# Editing a nanobody against the antitoxin HigA-2

The target is the bacterial antitoxin HigA-2.

Target sequence: MTRKKRNSRILQEVHEMASDLHRIGLIDKRRMREFDALCHLDVHEMPPQKIKSLRQQARVSQAVFAALLNTSVSTVQKWEIGDKKPSGPSLKLLNLIERKGLEAVL

Starting nanobody, numbered sequentially along the chain: QVQLQESGGGLVQPGGSLRLSCAASGDIFSINDMGWYRQSPGKQRELVATIIPEGRKLHVYSVKGRFTISRENAKNAWYLQMNSLKPEDTGVYYCHAQLEGDRESWGQGTQVTVSS

This is the structural model for those sequences.
């Protein structure tokens, strides 16, 4: 059994729980959309030049990009020069932007 | 290539209001996003509010519900309405434009002081 297939089962169970919570009103429509997007996303590491390219294609400053990703401007600066690697939620959001554009995180 | 001029700063009591204005001139078609930053004494300049290219307004958490950014396209100007001002809002407010090619332009700054 491959890592990809096992992760798909776990994500499907999380998505079902989130759908139940949404149905009974414990999470809102925006939160449910975020779960939907994250549950279907293959996440890969993102090199500094790609991160910079995503921001430049979105035509926003590093400070605005940081605000959209709920992180610091210092962190975005370090990502773009390679002094820090995105991880966890930030990496997932960057992958989401790459696949679906900036609107996915607005 | 883009010049920015701020106005509207001043001294105000806590709970008061101010409206900052920024006028842009020069190569205005190169502007991608535009917004306001502030620098408190001893701190780094930080984003306050911005309008991104698709027109959505972003406000940082500390000013949400109190400050409102707006734009007047006919005048190439944007504004920051600041309500319910607090002493921690004191600082120099800078108008900022992100330009094509990762270039940027800054205004000279306008002082906002919130003190009783």
């Amino acid at each position: 059994m491959t890592r990809k297939k096992r992760n798909s089962r776990i994500l499907q169970e999380v998505h079902e729980m989130a759908s139940d919570l949404h149905r009974i009103g414990l999470i809102d429509k925006r939160r449910m959309r975020e779960f939907d997007a994250l549950c279907h996303l293959d996440v890969h590491e993102m090199p500094p030049q790609k991160i910079k390219s995503l921001r430049q294609q979105a035509r926003v400053s590093q400070a605005v990009f940081a605000a959209l990703l709920n992180t610091s401007v210092s962190t975005v600066q370090k990502w773009e020069i390679g002094d820090k690697k995105p991880s966890g939620p930030s990496l997932k959001l960057l992958n989401l932007i790459e696949r679906k554009g900036l609107e996915a995180v607005l | 290539q883009v010049q920015l001029q701020e106005s509207g700063g001043g001294l105000v009591q806590p709970g008061g209001s101010l409206r900052l204005s920024c006028a842009a001139s020069g190569d205005i078609f190169s502007i991608n996003d535009m917004g306001w930053y502030r620098q408190s004494p001893g701190k780094q300049r930080e984003l306050v509010a911005t309008i991104i290219p698709e027109g959505r307004k972003l406000h940082v958490y500390s000013v949400k519900g109190r400050f409102t950014i707006s734009r007047e396209n006919a005048k190439n100007a944007w504004y920051l309405q600041m309500n319910s001002l607090k002493p921690e809002d004191t600082g120099v407010y800078y108008c900022h434009a992100q330009l094509e090619g990762d270039r940027e332009s800054w205004g000279q700054g306008t002082q906002v002081t919130v003190s009783s």

Every structure here, and every gain, loss or tie in binding, is a computed prediction rather than a measurement.

## Leu58Ile

The binder's Leu58, in CDR2, rests against the target's Leu68. Will Leu58Ile let the binder engage the target more strongly?

No, it is predicted to bind about as strongly, so the starting design remains the parent. The candidate's pose is uncertain, though the two isomers may simply offer a similar hydrophobic surface.

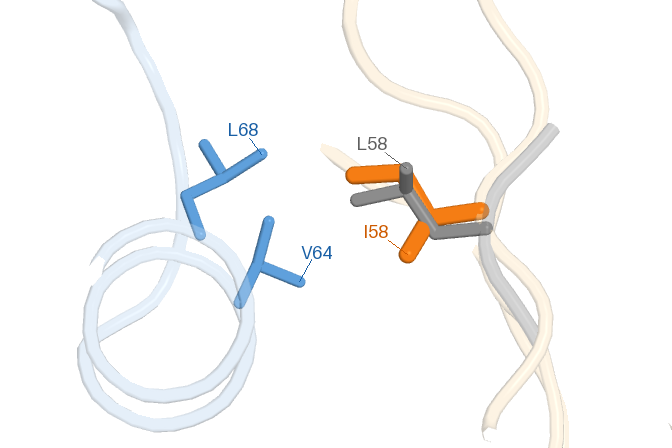
Leu58Ile beside Val64 and Leu68, with the old side chain in gray, the new one in orange and the target's residues in blue. Throughout, dashed lines are the polar contacts of just the one model drawn; the text goes by what most predictions agree on, which may be fewer bonds.

## Gln98Phe

In CDR3, the binder's Gln98 touches the target's Ser61. Is Gln98Phe harmful or helpful?

Helpful, by prediction, and this candidate becomes the parent. Phe98 lies across the target's Arg59, Val60 and Ser61, so the broad ring probably covers this loop better than glutamine does. Elsewhere, the binder's Arg56 no longer sits near the like-charged Arg30 of the target.

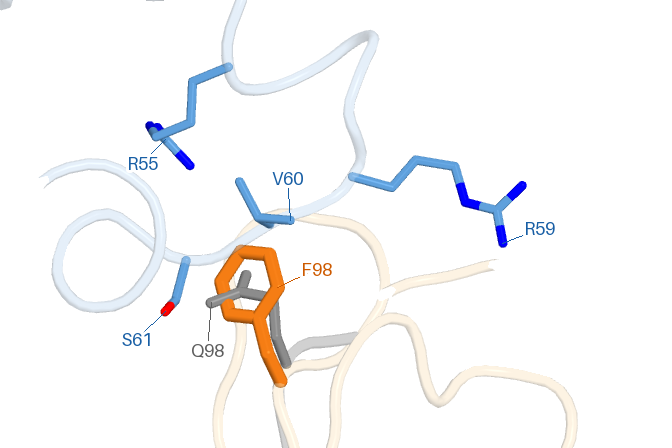
Gln98Phe with the target's Arg55, Arg59, Val60 and Ser61.

## Thr50Ile, Ile52Phe, Leu58Val and Phe98Gln

In CDR2, the binder's Thr50 meets target Val64, Ile52 meets Val60 and Leu106, and Leu58 meets Leu68, while Phe98 covers the Arg59–Ser61 loop. Would you expect these four edits to destabilise the complex?

Yes, the predicted loss is large, and the parent stays. No reliable pose emerges. Undoing the earlier gain at position 98 probably contributes, but its share cannot be separated from the CDR2 edits.

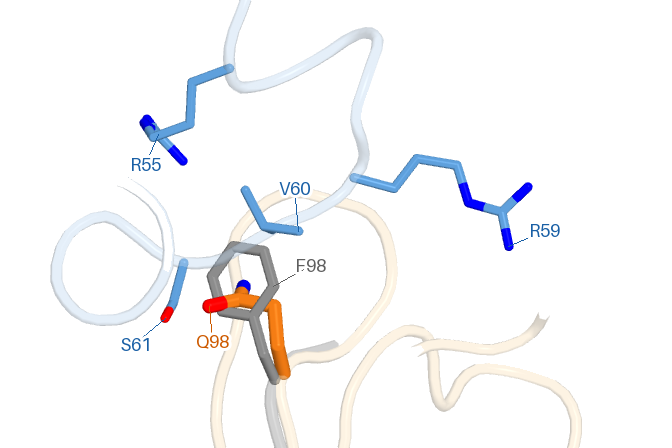
Phe98Gln, laid onto the parent's pose, with the target's Arg55, Arg59, Val60 and Ser61.

## Asp102Gln

The binder's Asp102, in CDR3, forms a salt bridge with Arg55 on a target helix. Following Asp102Gln, how does binding compare with the parent's?

It is predicted to be worse, and the edit is dropped. Gln102 still hydrogen-bonds to Arg55, but a neutral amide presumably cannot replace the attraction between opposite charges.

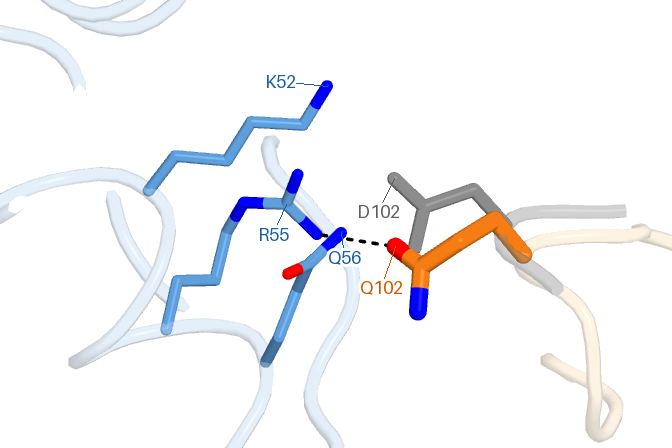
Asp102Gln with the target's Lys52, Arg55 and Gln56.

## Asp33Val

In CDR1, the binder's Asp33 hydrogen-bonds to the backbone of target Ser61. Will Asp33Val give a firmer hold?

No, the modelled hold is about the same, so Asp33 stays. Val33 gives up the hydrogen bond and leans against the target's Val60. The hydrophobic contact may roughly repay the polar one.

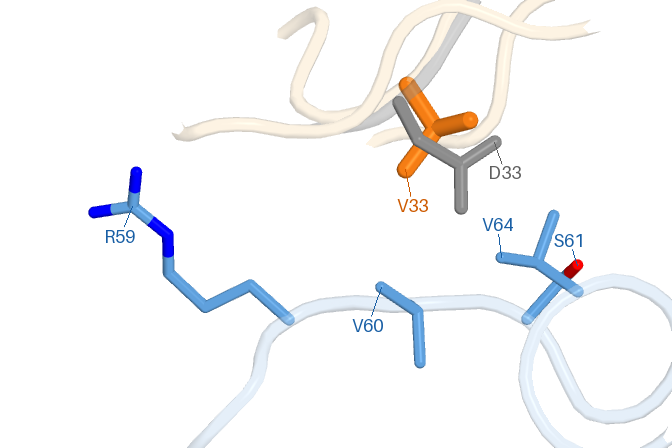
Asp33Val with the target's Arg59, Val60, Ser61 and Val64.

## Asp33Leu, Pro53Trp, Arg56Met and Phe98Trp

The binder's Asp33 and Phe98 hold the target's Arg59–Ser61 loop. In CDR2, Pro53 touches target Arg59, while Arg56 pairs with Glu103 and lies against Leu106. Do these edits together harm or help?

They are predicted to do great harm, and none is kept. The pose is unresolved, but two bulky tryptophans might crowd the loop, and methionine cannot form Arg56's salt bridge.

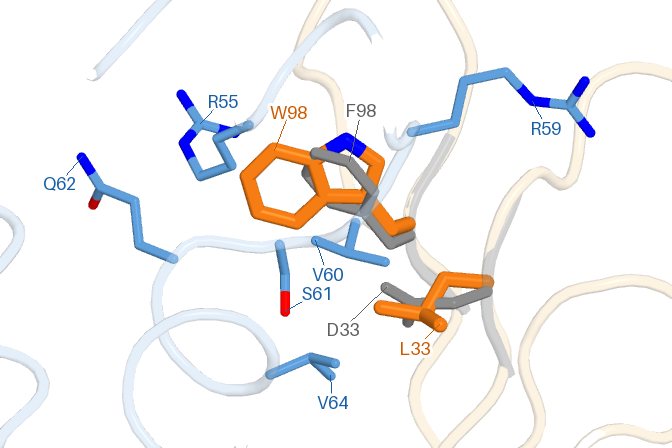
Phe98Trp and Asp33Leu, laid onto the parent's pose, near the target's Arg59, Val60, Ser61 and Val64.

## Ile52Met, Pro53Phe, Arg56Lys and Leu58Gln

These CDR2 positions meet the target at Val60 and Leu106 (Ile52), Arg59 (Pro53), Glu103 and Leu106 (Arg56), and Leu68 (Leu58). Would you expect the set to destabilise the complex?

Yes, severely in the prediction, so the parent stands. The binder cannot be placed with confidence. Losing proline may loosen CDR2, and polar glutamine may suit Leu68 poorly, but neither idea is tested alone.

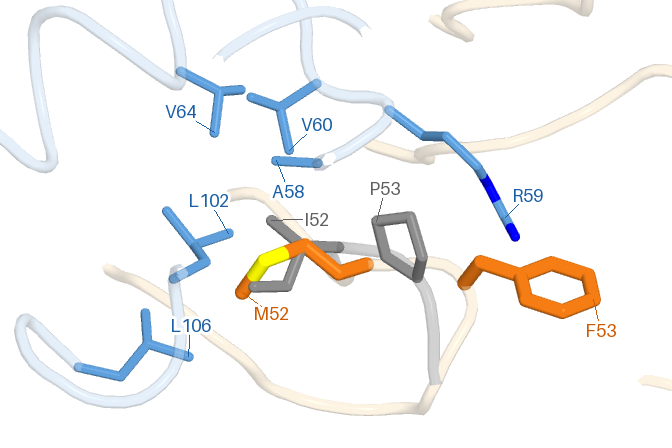
Ile52Met and Pro53Phe, laid onto the parent's pose, near the target's Arg59, Val60, Val64 and Leu106.

## Asp33Gly, Arg56Leu, Leu58Trp and Phe98Gln

The binder's Asp33 bonds to target Ser61, Arg56 pairs with Glu103, Leu58 touches Leu68, and Phe98 spans Arg59 to Ser61. After these edits, how does binding compare with the parent's?

It is computed to be far worse, and the candidate is set aside. There is no dependable pose, but removing a hydrogen-bonding side chain, a charge and the ring at 98 together plausibly costs too much.

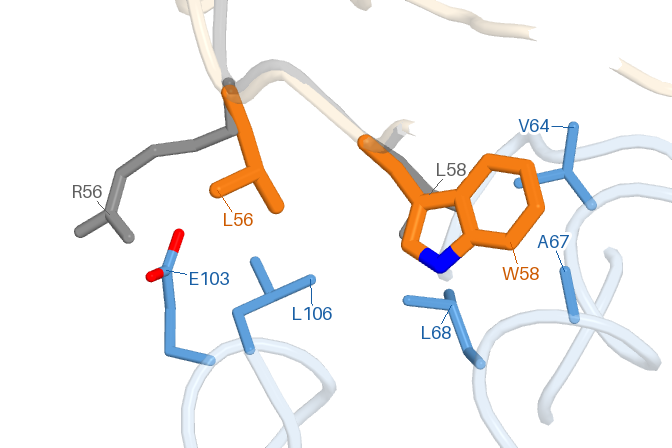
Leu58Trp and Arg56Leu, laid onto the parent's pose, near the target's Val64, Leu68, Glu103 and Leu106.

## Asn32Lys

The binder's Asn32, in CDR1, lies against target Arg59 and hydrogen-bonds to it. Will Asn32Lys let the binder engage more strongly?

No, less strongly by prediction, and Asn32 is retained. The pose is uncertain, but a positive lysine beside a positive arginine suggests repulsion.

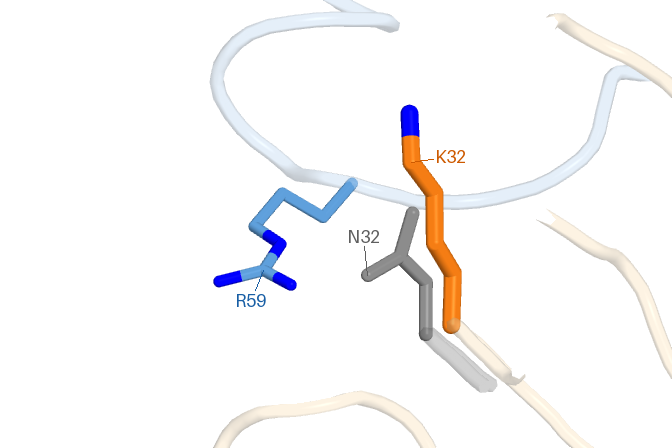
Asn32Lys with the target's Arg59.

## Asp33Thr, Ile52Phe, Phe98Leu and Asp102Phe

The binder's Asp33 and Phe98 contact the target's Arg59–Ser61 loop, Ile52 touches Val60 and Leu106, and Asp102 pairs with Arg55. Is this combination harmful or helpful?

Very harmful, according to the prediction, so nothing carries forward. No trustworthy pose is found. Losing the charge at 102 is one suspect, since that was unfavorable in Asp102Gln, but the other edits may matter as much.

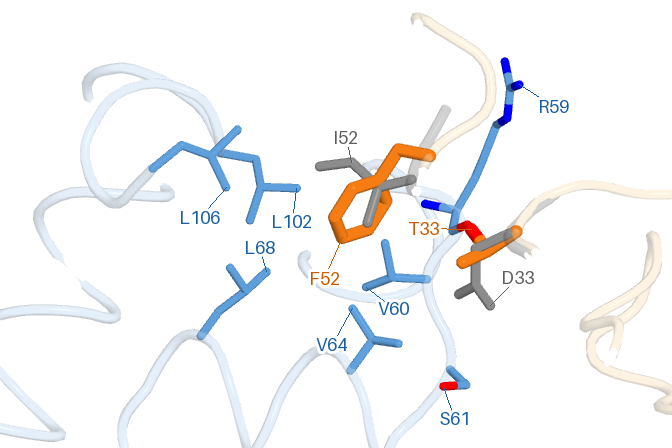
Ile52Phe and Asp33Thr, laid onto the parent's pose, near the target's Val60, Ser61, Val64 and Leu106.

## Ile52Arg

The binder's Ile52 sits against the target's hydrophobic Val60 and Leu106. Would you expect Ile52Arg to destabilise the complex?

No, predicted stability is about the same, and the parent stays. Arg52 keeps Val60, leaves Leu106 and hydrogen-bonds to the backbone of target Ala58 and Arg59. Meanwhile, the binder's Asp33 loses its bond to Ser61 and Pro53 loses touch with Arg59. Gains and losses seem to cancel.

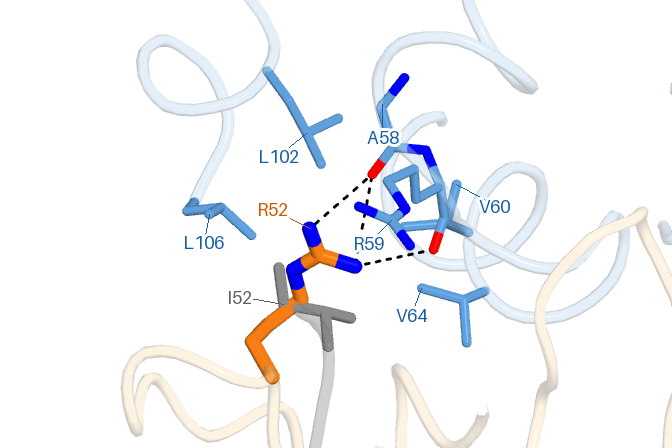
Ile52Arg near the target's Ala58, Arg59, Val60 and Leu106.

## Asp33Glu

The binder's Asp33 reaches the target through its hydrogen bond to the Ser61 backbone. Following Asp33Glu, how does binding compare with the parent's?

It is predicted to be far better, making this the new parent. Glu33 keeps the backbone bond, adds one to the Ser61 side chain, and nestles against target Val60, Ser61 and Val64. The extra methylene probably lets one residue supply both polar and hydrophobic contacts, where aspartate and valine each supplied one kind.

Its neighbors adjust too. The binder's Ile52 and Leu58 take over contact with Val64 from Leu47 and Thr50, and Phe98 slips off Arg59.

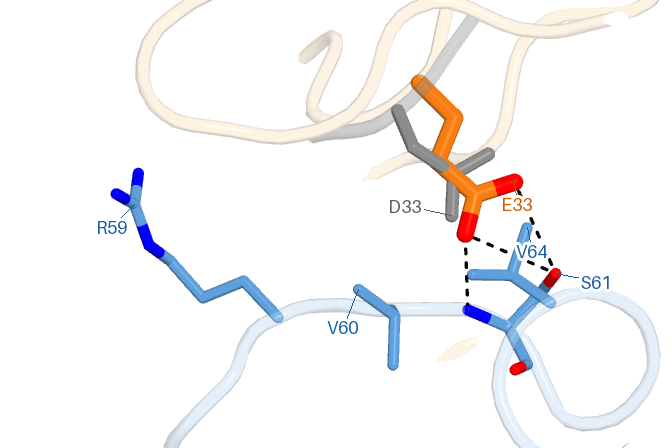
Asp33Glu with the target's Arg59, Val60, Ser61 and Val64.

## Asp102Glu

In this parent, the binder's Asp102 pairs with target Arg55 and hydrogen-bonds to Gln56. Will Asp102Glu strengthen the engagement?

No, predicted binding is about equal, so Asp102 stays. Glu102 keeps the salt bridge but loses Gln56, and the binder's framework Leu47 regains Val64. Together with Asp102Gln, this suggests that charge matters more here than length.

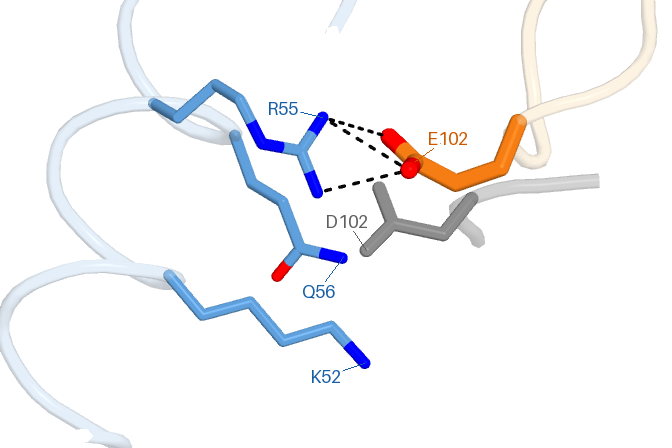
Asp102Glu with the target's Lys52, Arg55 and Gln56.

## Asn32Phe, Glu33Ala, Ile52Ala and Phe98Leu

The binder's Asn32 touches target Arg59, Glu33 bonds to Ser61, Ile52 meets Val60, Val64 and Leu106, and Phe98 covers Val60 and Ser61. Are these edits harmful or helpful?

The prediction is strongly harmful, and the parent is kept. The pose is unsettled, but three of the replacements shrink side chains around Val60, which could leave it poorly covered and Ser61 without its partner.

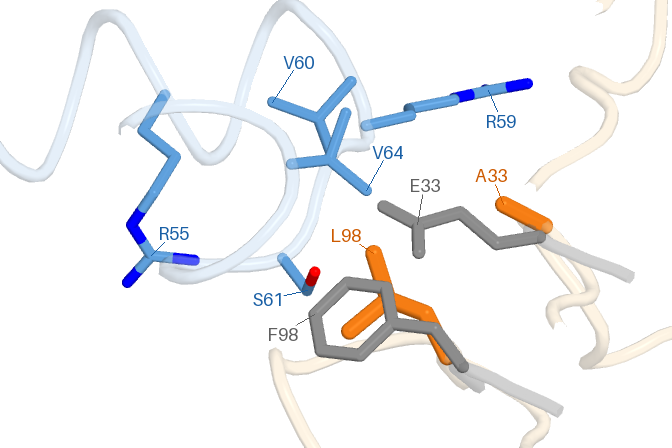
Phe98Leu and Glu33Ala near the target's Arg59, Val60, Ser61 and Val64.

## Asn32Tyr, Ile52Leu, Arg56Pro and Phe98Tyr

Again the binder's Asn32 meets target Arg59, Ile52 meets Val60, Val64 and Leu106, and Phe98 meets Val60 and Ser61. Arg56 holds Glu103 and Leu106. Would you expect this set to destabilise the complex?

No, modelled stability barely changes, and the parent remains. Tyr32 still touches Arg59, while Tyr98 covers Arg59 to Ser61 and hydrogen-bonds to Arg55. Leu52 and Pro56 retain only Leu106, and contact with Val64 passes from the binder's Leu58 to Leu47 and Thr50. The tyrosine at 98 may offset the lost salt bridge, though no edit is isolated.

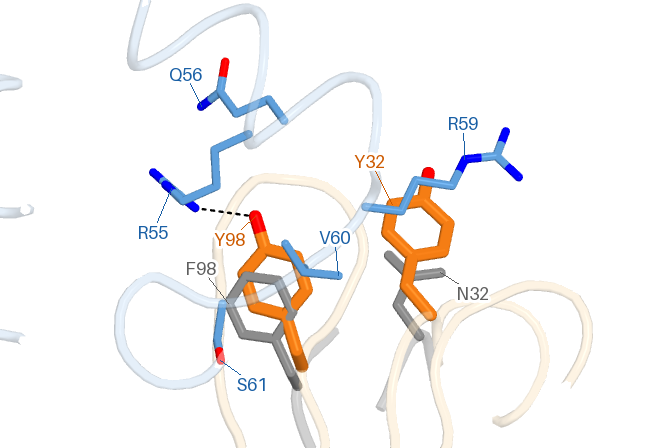
Phe98Tyr and Asn32Tyr near the target's Arg55, Arg59, Val60 and Ser61.

## Phe98Gly

The binder's Phe98 rests on target Val60 and Ser61. Following Phe98Gly, how does binding compare with the parent's?

It is predicted to be worse, so Phe98 stays. Gly98 makes no lasting contact, and the binder's Ile52 and Leu58 leave Val64 as Thr50 returns to it. The ring likely both covers the target loop and helps seat the binder.

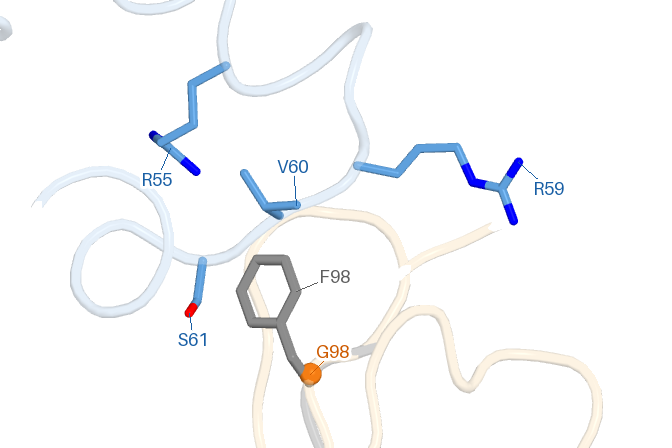
Phe98Gly with the target's Arg55, Arg59, Val60 and Ser61.

## Glu33Phe, Thr50Leu, Ile52Thr and Arg56Asn

The binder's Glu33 bonds to target Ser61, Thr50 just grazes Val64, Ile52 touches Val60, Val64 and Leu106, and Arg56 pairs with Glu103. Will these edits let the binder engage more strongly?

No, much less strongly in the prediction, and they are discarded. No convincing pose results. Phenylalanine cannot make glutamate's hydrogen bonds, and threonine offers less hydrophobic surface than isoleucine, so several losses may add up.

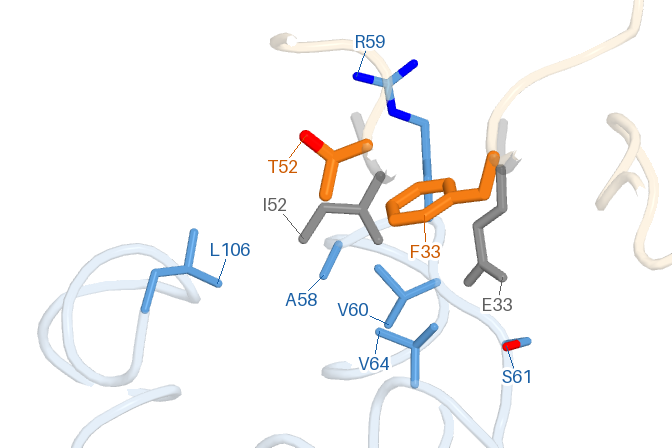
Glu33Phe and Ile52Thr, laid onto the parent's pose, near the target's Val60, Ser61, Val64 and Leu106.

## Glu33His, Ile52Tyr, Leu58Ile and Phe98Met

The binder's Glu33, Ile52 and Phe98 all touch target Val60, with Glu33 also bonding to Ser61, and Leu58 now lies against Val64. Does this group harm or help?

It is predicted to harm greatly, leaving the parent in place. The pose is in doubt, so the cause is too. Leu58Ile was neutral in the starting design, which points tentatively to the edits around Val60.

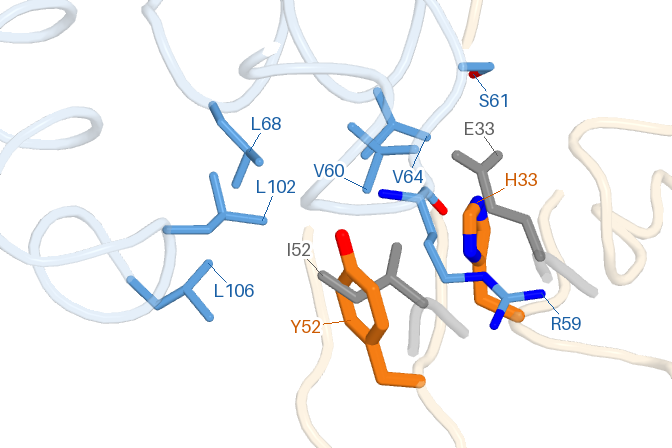
Glu33His and Ile52Tyr near the target's Val60, Ser61, Val64 and Leu106.

## Met34Ser, Glu54Gly, Glu100Arg and Arg103Lys

The binder's Glu54, in CDR2, forms a salt bridge with target Arg59. Its Met34 in CDR1, and Glu100 and Arg103 in CDR3, have no persistent contact with the target. Would you expect these edits to destabilise the complex?

No, the complex is predicted to be stabilised, and all four are kept. None of the new residues touches the target steadily, and the salt bridge is gone, so the contacts do not explain the gain. An indirect effect on the binder's loops is possible, but no single edit can be credited.

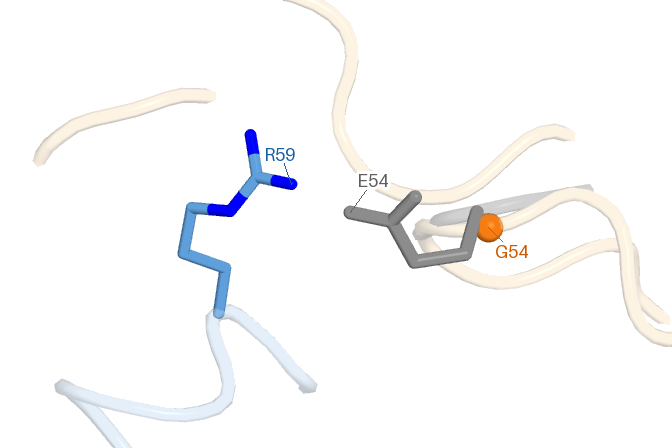
Glu54Gly with the target's Arg59.

## The overall best design

That last candidate is the best, carrying Glu33, Ser34, Gly54, Phe98, Arg100 and Lys103. It is predicted to bind far better than the starting design, with a confidently modelled interface.

Final sequence: QVQLQESGGGLVQPGGSLRLSCAASGDIFSINESGWYRQSPGKQRELVATIIPGGRKLHVYSVKGRFTISRENAKNAWYLQMNSLKPEDTGVYYCHAFLRGDKESWGQGTQVTVSS

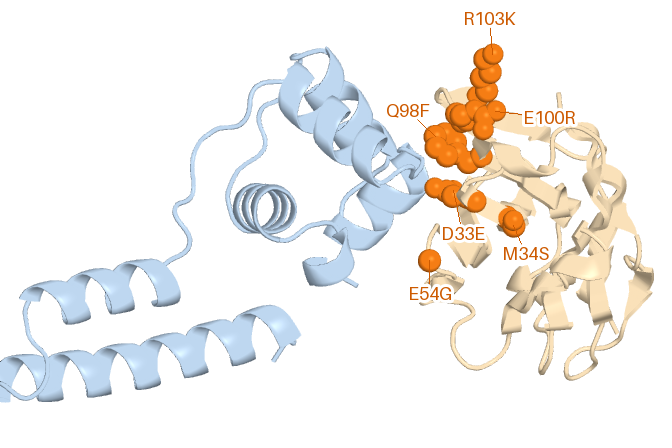
The final complex, with the target in pale blue, the binder in pale orange and side chains that differ from the start as orange spheres.

## What the target wants from a binder

The predictions favor a close fit around the target's Arg59–Ser61 loop. At binder position 33 they favor glutamate, which hydrogen-bonds to Ser61 while touching Val60 and Val64. At 98 they favor phenylalanine over glutamine or glycine, with tyrosine tolerated in one combination. At 102 they favor an acid, aspartate or glutamate, facing the target's Arg55.

Around this core, the binder's Asn32 and Pro53 meet target Arg59, Ile52 and Leu58 cover the hydrophobic Val60, Val64, Leu68 and Leu106, and Arg56 pairs with Glu103. There is some latitude here, since arginine at 52 and isoleucine at 58 are each predicted to be neutral.

The predictions argue against lysine at 32, a neutral amide at 102 and stripping the ring from 98. They also discourage replacing several contact residues at once, which brings a large predicted loss in nearly every case.